Target: tetratricopeptide repeat protein from Flavobacterium sp. LM5 (the sequence may be one domain of it).

Target sequence: MIQKLKYLLLLFFANSFLLFSATQSIDSISIYQEWSNYNTKINNYSKSVHFAKKALKYSQLSKNIEAQIEQNFLVGKLYFDLKNFTEASAYFEQSLQLSLGKASDLEK
Starting binder, a nanobody, numbered sequentially along the chain: EVQLQASGGGLVQAGGSLRLSCAASRSLTSFAAMGWYRQAPGKQRELVASIAIDGDTYYPDSVKGRFAISRDNAENTVYLQMNSLKPEDTAVYYCNTQKTASDQFWGQGTQVTVSS

Every structure and binding outcome below is a computer prediction derived from modelled interfaces; none has been measured.

## Trial 1: S50 and Y58 in CDR2

Problem: In the starting design, the binder's S50 packs against the target's W35, while its Y58 touches W35, Y38 and F51. Summarise the binding consequence of the S50Y plus Y58F variant, written S50->Y + Y58->F.

Solution: Reduced binding is predicted, so the starting design remains the parent. The model gives no trustworthy placement for the variant, so its new contacts cannot be read. One edit adds a large aromatic ring and the other removes a hydroxyl. Since they were made together, neither can be blamed alone.

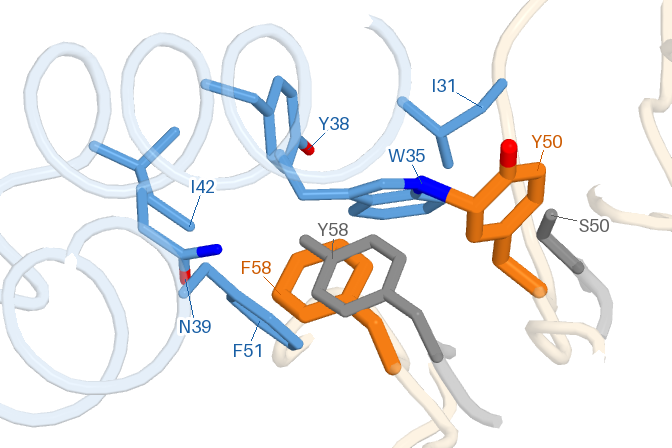
Close-up of S50->Y + Y58->F, with the old side chains in gray, the new ones in orange and target residues including W35, Y38 and F51 in blue. The close-ups each come from a single predicted structure, whose polar contacts are dashed; only those that persist from model to model count as bonds in the text.

## Trial 2: F31 in CDR1

Problem: The binder's F31 sits at the edge of the interface, making only slight contact with the target's I26. If we introduced F31->I, should we expect the binder to improve?

Solution: No, a decline is predicted, and the parent is unchanged. Isoleucine keeps the hydrophobic character but loses the aromatic ring, which may matter here. Still, so light a contact does not really explain the loss, and the variant's own pose is too uncertain to help.

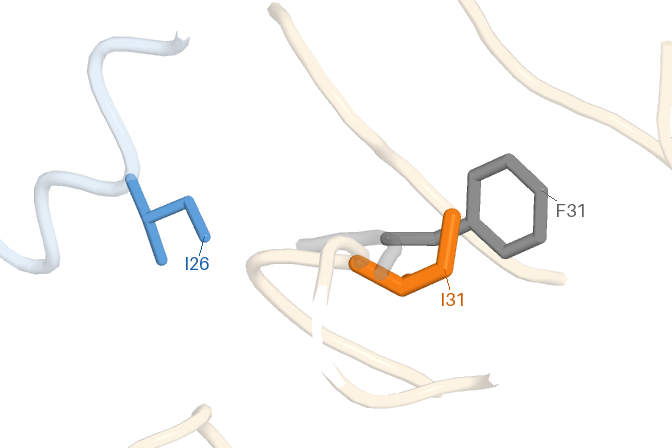
Close-up of F31->I beside the target's I26.

## Trial 3: Q98 in CDR3

Problem: The binder's Q98 packs on the target's I31, and the acidic E34 is also on this surface. Could Q98->K give the binder a tighter hold on the target?

Solution: Yes, a tighter hold is predicted, and this variant becomes the new parent. K98 still packs on I31 and adds a salt bridge with E34. The likely reason is charge: neutral glutamine cannot form that ionic pair, whereas positive lysine can.

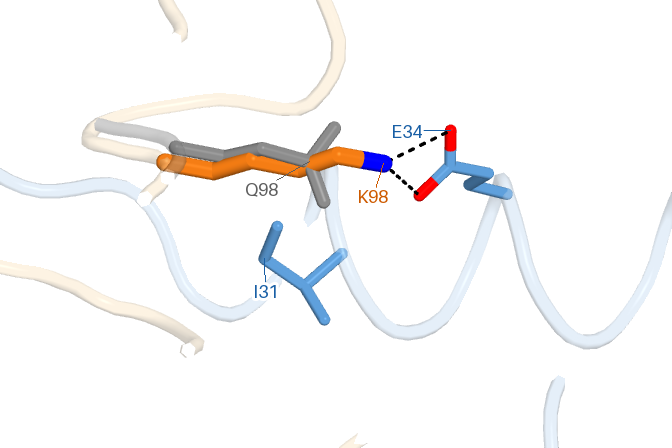
Close-up of Q98->K with the target's I31 and E34.

## Trial 4: F31 with a polar replacement

Problem: The parent now carries K98, and F31 is still phenylalanine. Classify the F31->N variant as affinity-enhancing, affinity-reducing or neutral toward the target.

Solution: Affinity-reducing, by a large predicted margin; the K98 parent stays. Asparagine is smaller and polar, so it gives up both the ring and the hydrophobic character. That fits the earlier, milder loss with isoleucine, but it remains an inference: F31 touches I26 only lightly, and the variant has no reliable pose.

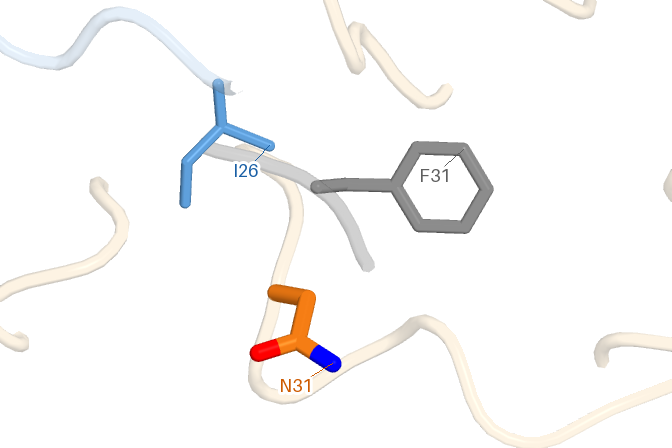
Close-up of F31->N laid onto the earlier design's pose, near the target's I26.

## Trial 5: T57 in CDR2

Problem: The binder's T57 only grazes the target's W35. Methionine is longer and more hydrophobic. Summarise the binding consequence of the T57->M variant for the target.

Solution: Essentially unaltered binding is predicted, and the parent is kept. M57 makes the same marginal contact with W35 as T57 did. The extra length and greasiness apparently find nothing further to hold, which would explain the flat result.

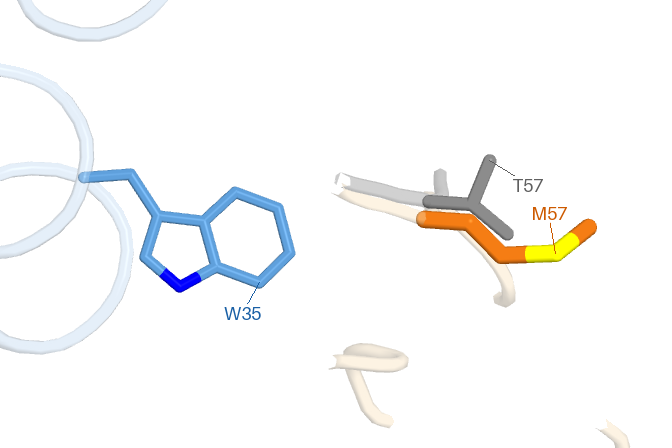
Close-up of T57->M near the target's W35.

## Trial 6: A101 in CDR3

Problem: A101 is a small residue in a busy spot. Its backbone hydrogen-bonds to the target's S30, and it packs on S30 and E34. If we introduced A101->Q, should we expect the binder to improve?

Solution: No, a steep decline is predicted, and the parent stands. Glutamine is much larger than alanine and may not fit so close to the target. With no dependable pose for the variant, we cannot say which of the old contacts survive.

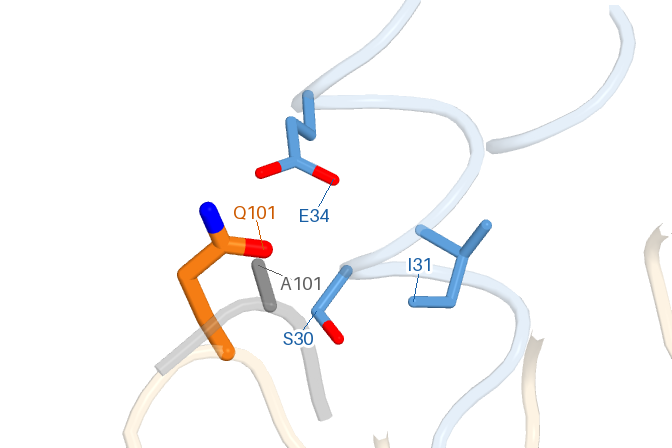
Close-up of A101->Q laid onto the earlier design's pose, with the target's S30, I31 and E34.

## Trial 7: D56 in CDR2

Problem: The binder's D56 hydrogen-bonds to and packs on the target's Y32, and forms a salt bridge with K54. Could D56->F give the binder a tighter hold on the target?

Solution: No, a looser hold is predicted, so D56 stays in the parent. F56 still lies against K54, but the salt bridge and both contacts with Y32 are gone. Elsewhere, the binder's A32 loses its packing on I31. The probable cause is that an uncharged ring cannot replace a negative charge facing a lysine.

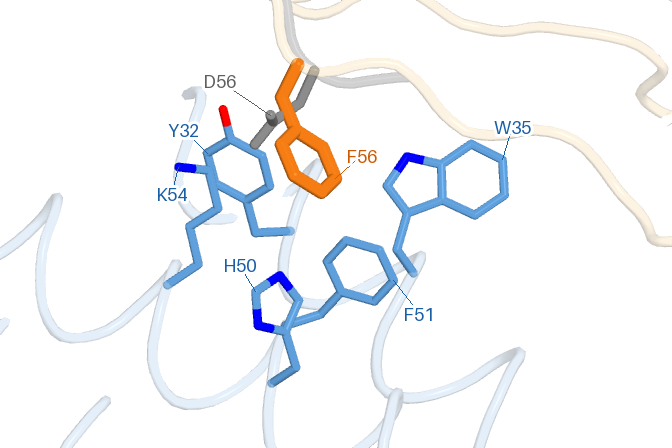
Close-up of D56->F with target residues including Y32, H50, F51 and K54.

## Trial 8: Y58 and T100 together

Problem: Y58 in CDR2 packs on the target's W35, Y38 and F51, while T100 in CDR3 packs on D27. Classify the Y58->L + T100->S variant as affinity-enhancing, affinity-reducing or neutral.

Solution: Affinity-enhancing, by a large predicted margin, and the variant becomes the parent. The contacts do not explain why. L58 keeps W35 and Y38 but drops F51, and S100 makes only light contact with D27, S30 and I31. Nor can this variant tell us which edit helps, so the credit stays shared for now.

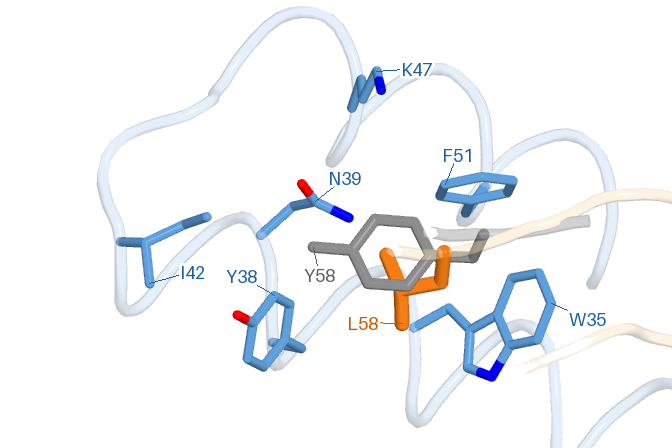
Close-up of Y58->L with target residues including W35, Y38 and F51.

## Trial 9: A33 in CDR1

Problem: The parent now carries L58, K98 and S100. Its small A33 packs on the target's I31. Summarise the binding consequence of the A33->F variant.

Solution: Strongly reduced binding is predicted, and the parent is retained. Yet F33 itself gains contacts, touching S28, I31, Y32 and W35. The cost appears next door: the binder's A52 loses W35, and A101 loses both its backbone hydrogen bond to S30 and its packing there. The large ring probably crowds its neighbours out of place.

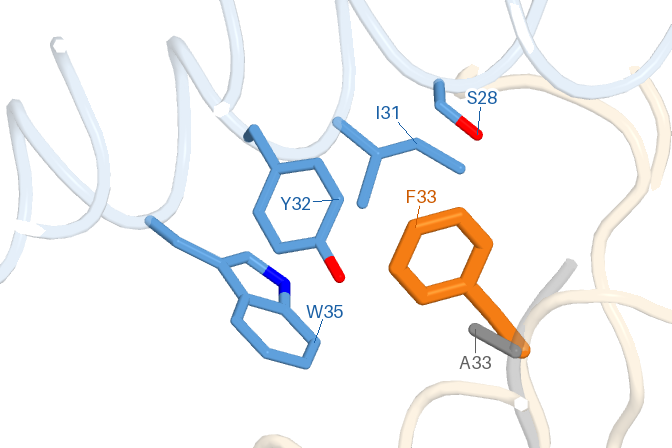
Close-up of A33->F, with the old binder laid onto the new pose, beside the target's S28, I31, Y32 and W35.

## Trial 10: I51 in CDR2

Problem: The binder's I51 barely reaches the target's W35. If we introduced I51->H, should we expect the binder to improve?

Solution: No, no meaningful change is predicted, and I51 is kept. H51 makes the same faint contact with W35. Because this side chain hardly takes part in the interface, swapping a hydrophobic residue for a more polar one probably has little to act on.

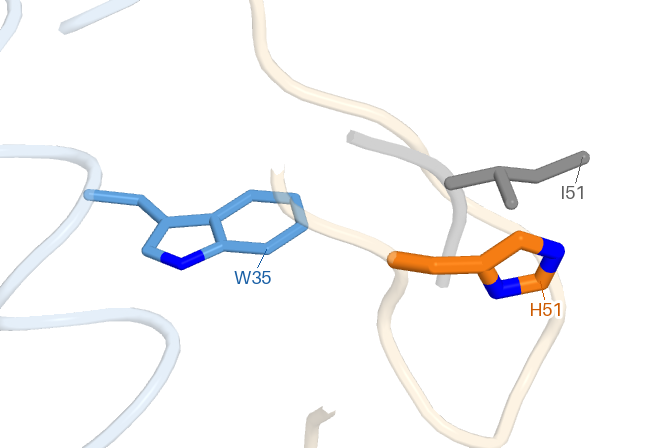
Close-up of I51->H near the target's W35.

## Trial 11: A52 in CDR2

Problem: The binder's A52 packs on the target's Y32 and W35. Tyrosine would bring a ring and a hydroxyl. Could A52->Y give the binder a tighter hold on the target?

Solution: No, a much looser hold is predicted, and the parent stays. Y52 does gain a hydrogen bond to S28 and packs on S28, I31, Y32 and W35. Meanwhile the binder's D54 loses its hydrogen bond to Y58, and D56 no longer packs on Y32. As with F33, added bulk seems to disturb neighbours that were already well placed.

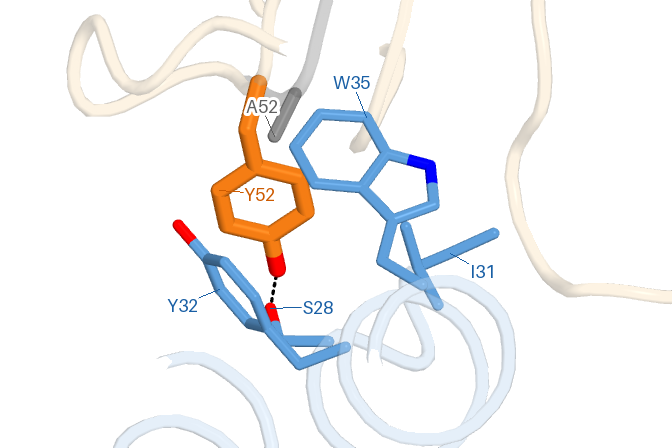
Close-up of A52->Y with the target's S28, I31, Y32 and W35.

## Trial 12: L58 and a branched cousin

Problem: The binder's L58 packs on the target's W35 and Y38. Isoleucine has the same atoms, branched differently. Classify the L58->I variant as affinity-enhancing, affinity-reducing or neutral.

Solution: Neutral, by prediction, so the parent keeps leucine. I58 packs on the same two target residues. Similar size and equal hydrophobicity probably make the two interchangeable here.

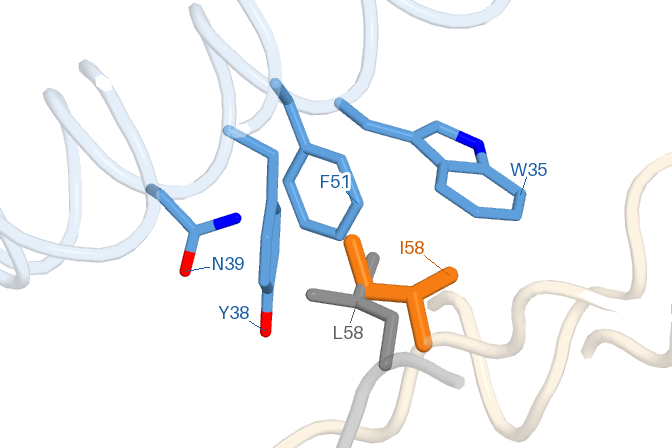
Close-up of L58->I with target residues including W35 and Y38.

## Trial 13: D54 and L58 together

Problem: The binder's D54 hydrogen-bonds to the target's Y32 and Y58 and forms a salt bridge with K54. L58 packs on W35 and Y38. Summarise the binding consequence of the D54->N + L58->R variant.

Solution: Greatly reduced binding is predicted, and the parent is unchanged. Asparagine lacks the charge needed to pair with K54, and arginine puts a positive charge where a hydrophobic side chain had been. Either could do harm, but the edits are not separated, and the variant's pose is not reliable enough to show what happens.

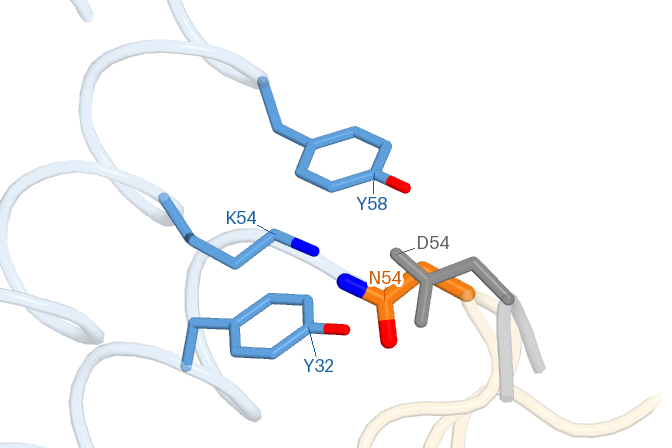
Close-up of D54->N laid onto the earlier design's pose, with the target's Y32, K54 and Y58.

## Trial 14: D56 with its charge kept

Problem: In the current parent, D56 hydrogen-bonds to the target's Y32, packs on Y32, W35 and K54, and pairs ionically with K54. Glutamate has the same charge on a longer side chain. If we introduced D56->E, should we expect the binder to improve?

Solution: Yes, improvement is predicted, and the variant becomes the parent. E56 keeps the salt bridge with K54 and still packs on Y32. It gives up the hydrogen bond to Y32 and the contact with W35, but gains a hydrogen bond to H50 and packing on H50 and F51. The extra reach, with the charge preserved, is the likely benefit.

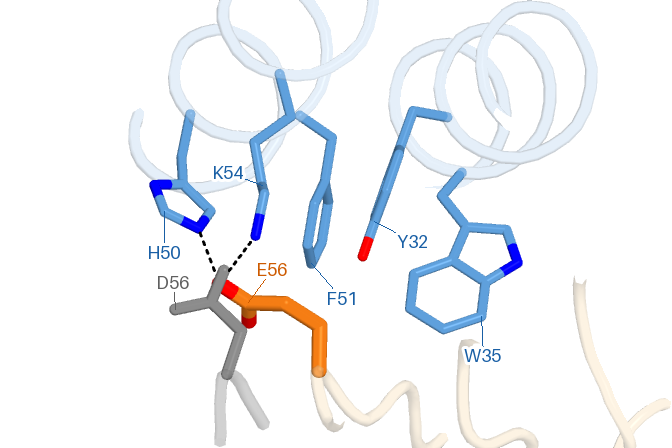
Close-up of D56->E with the target's Y32, W35, H50, F51 and K54.

## Trial 15: K99 in CDR3

Problem: The binder's K99 meets the target's D27 through a hydrogen bond between the two backbones. Could K99->R give the binder a tighter hold on the target?

Solution: No, the hold is predicted to stay similar, and K99 remains in the parent. R99 keeps the same backbone bond, which does not depend on the side chain, and the positive charge is unchanged too. The binder's A32 and I53 pick up packing on I26, with no clear predicted gain.

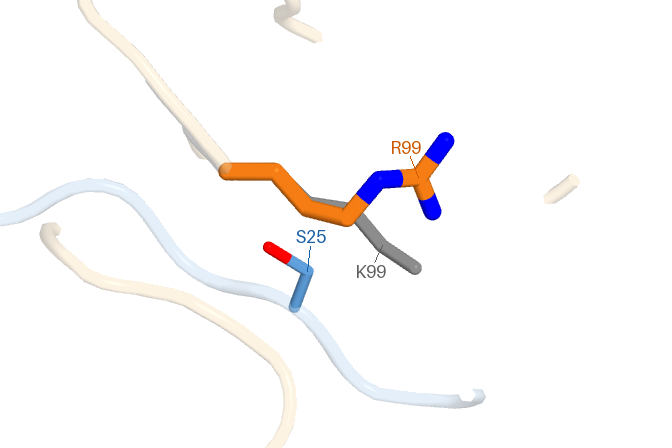
Close-up of K99->R near the target's S25.

## Trial 16: L58 back to tyrosine

Problem: The parent now has E56 and S100 alongside L58. Classify the L58->Y variant, which restores the original residue at this position alone, as affinity-enhancing, affinity-reducing or neutral.

Solution: Affinity-reducing, by prediction, so leucine stays. Y58 touches more of the target, packing on W35, Y38, N39 and F51, so the contact list does not explain the loss. What the variant does offer is isolation: with S100 held fixed, leucine is favored over tyrosine. At least part of the earlier paired gain therefore probably belongs to L58.

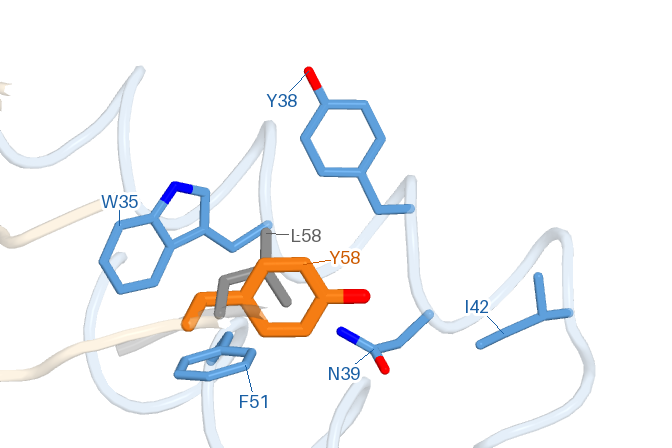
Close-up of L58->Y with target residues including W35, Y38, N39 and F51.

## Trial 17: L58->I in the newer parent

Problem: This edit was tried when position 56 was aspartate; now it is glutamate. Summarise the binding consequence of the L58->I variant in this setting.

Solution: Unaltered binding is predicted again, and the parent carries through. I58 packs on the target's W35 and Y38, just as L58 does. The change at position 56 does not appear to alter how freely these two hydrophobic residues can be exchanged.

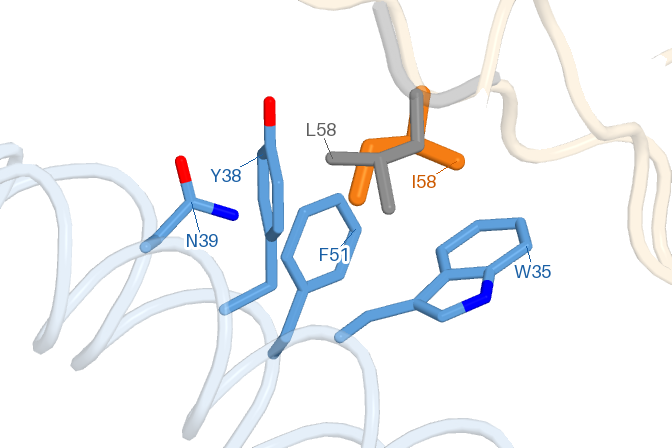
Close-up of L58->I in the E56 parent, with target residues including W35 and Y38.

## The best design

The overall best is the parent that holds after the last trial. It carries Q98->K, Y58->L, T100->S and D56->E, and is predicted to bind far better than the starting design.

Final binder: EVQLQASGGGLVQAGGSLRLSCAASRSLTSFAAMGWYRQAPGKQRELVASIAIDGETLYPDSVKGRFAISRDNAENTVYLQMNSLKPEDTAVYYCNTKKSASDQFWGQGTQVTVSS

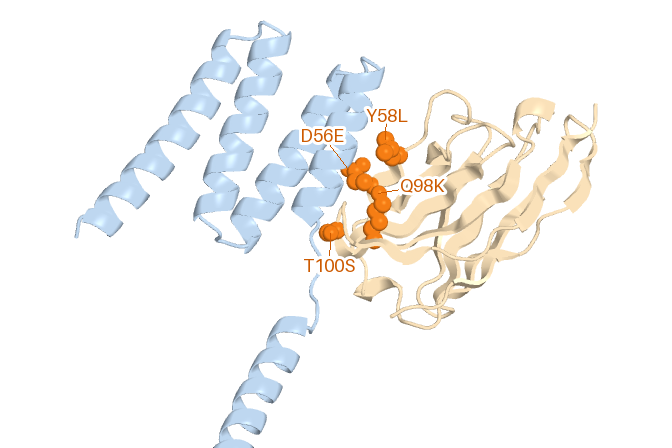
The whole final complex, with the target in pale blue, the binder in pale orange and the side chains that differ from the start as orange spheres.

## What this target wants from a binder

The predictions favor charges matched to the target's own. Position 56 wants a negative side chain facing K54, with glutamate preferred to aspartate and phenylalanine disfavored. Position 98 gains from a lysine that can pair with E34. D54 also pairs with K54 and looks worth keeping, though its loss was tested only alongside another edit.

Position 58, against W35 and Y38, favors a mid-sized hydrophobic residue: leucine and isoleucine look equivalent, and tyrosine does worse. Arginine there is suspect but was never tested alone. The separate effect of S100 is also unknown.

Positions 33, 52 and 101 favor alanine over the larger residues tried. At 33 and 52, the bulky replacements gained contacts of their own while neighbours lost theirs, so more contact at one residue is not a safe guide. Position 31 favors phenylalanine, for reasons the contacts leave unclear.

Positions 51, 57 and 99 tolerated the single edits tried, and offer little leverage on present evidence. In short, the predictions favor matching charge, keeping position 58 hydrophobic, and avoiding bulk where alanine already sits close to the target.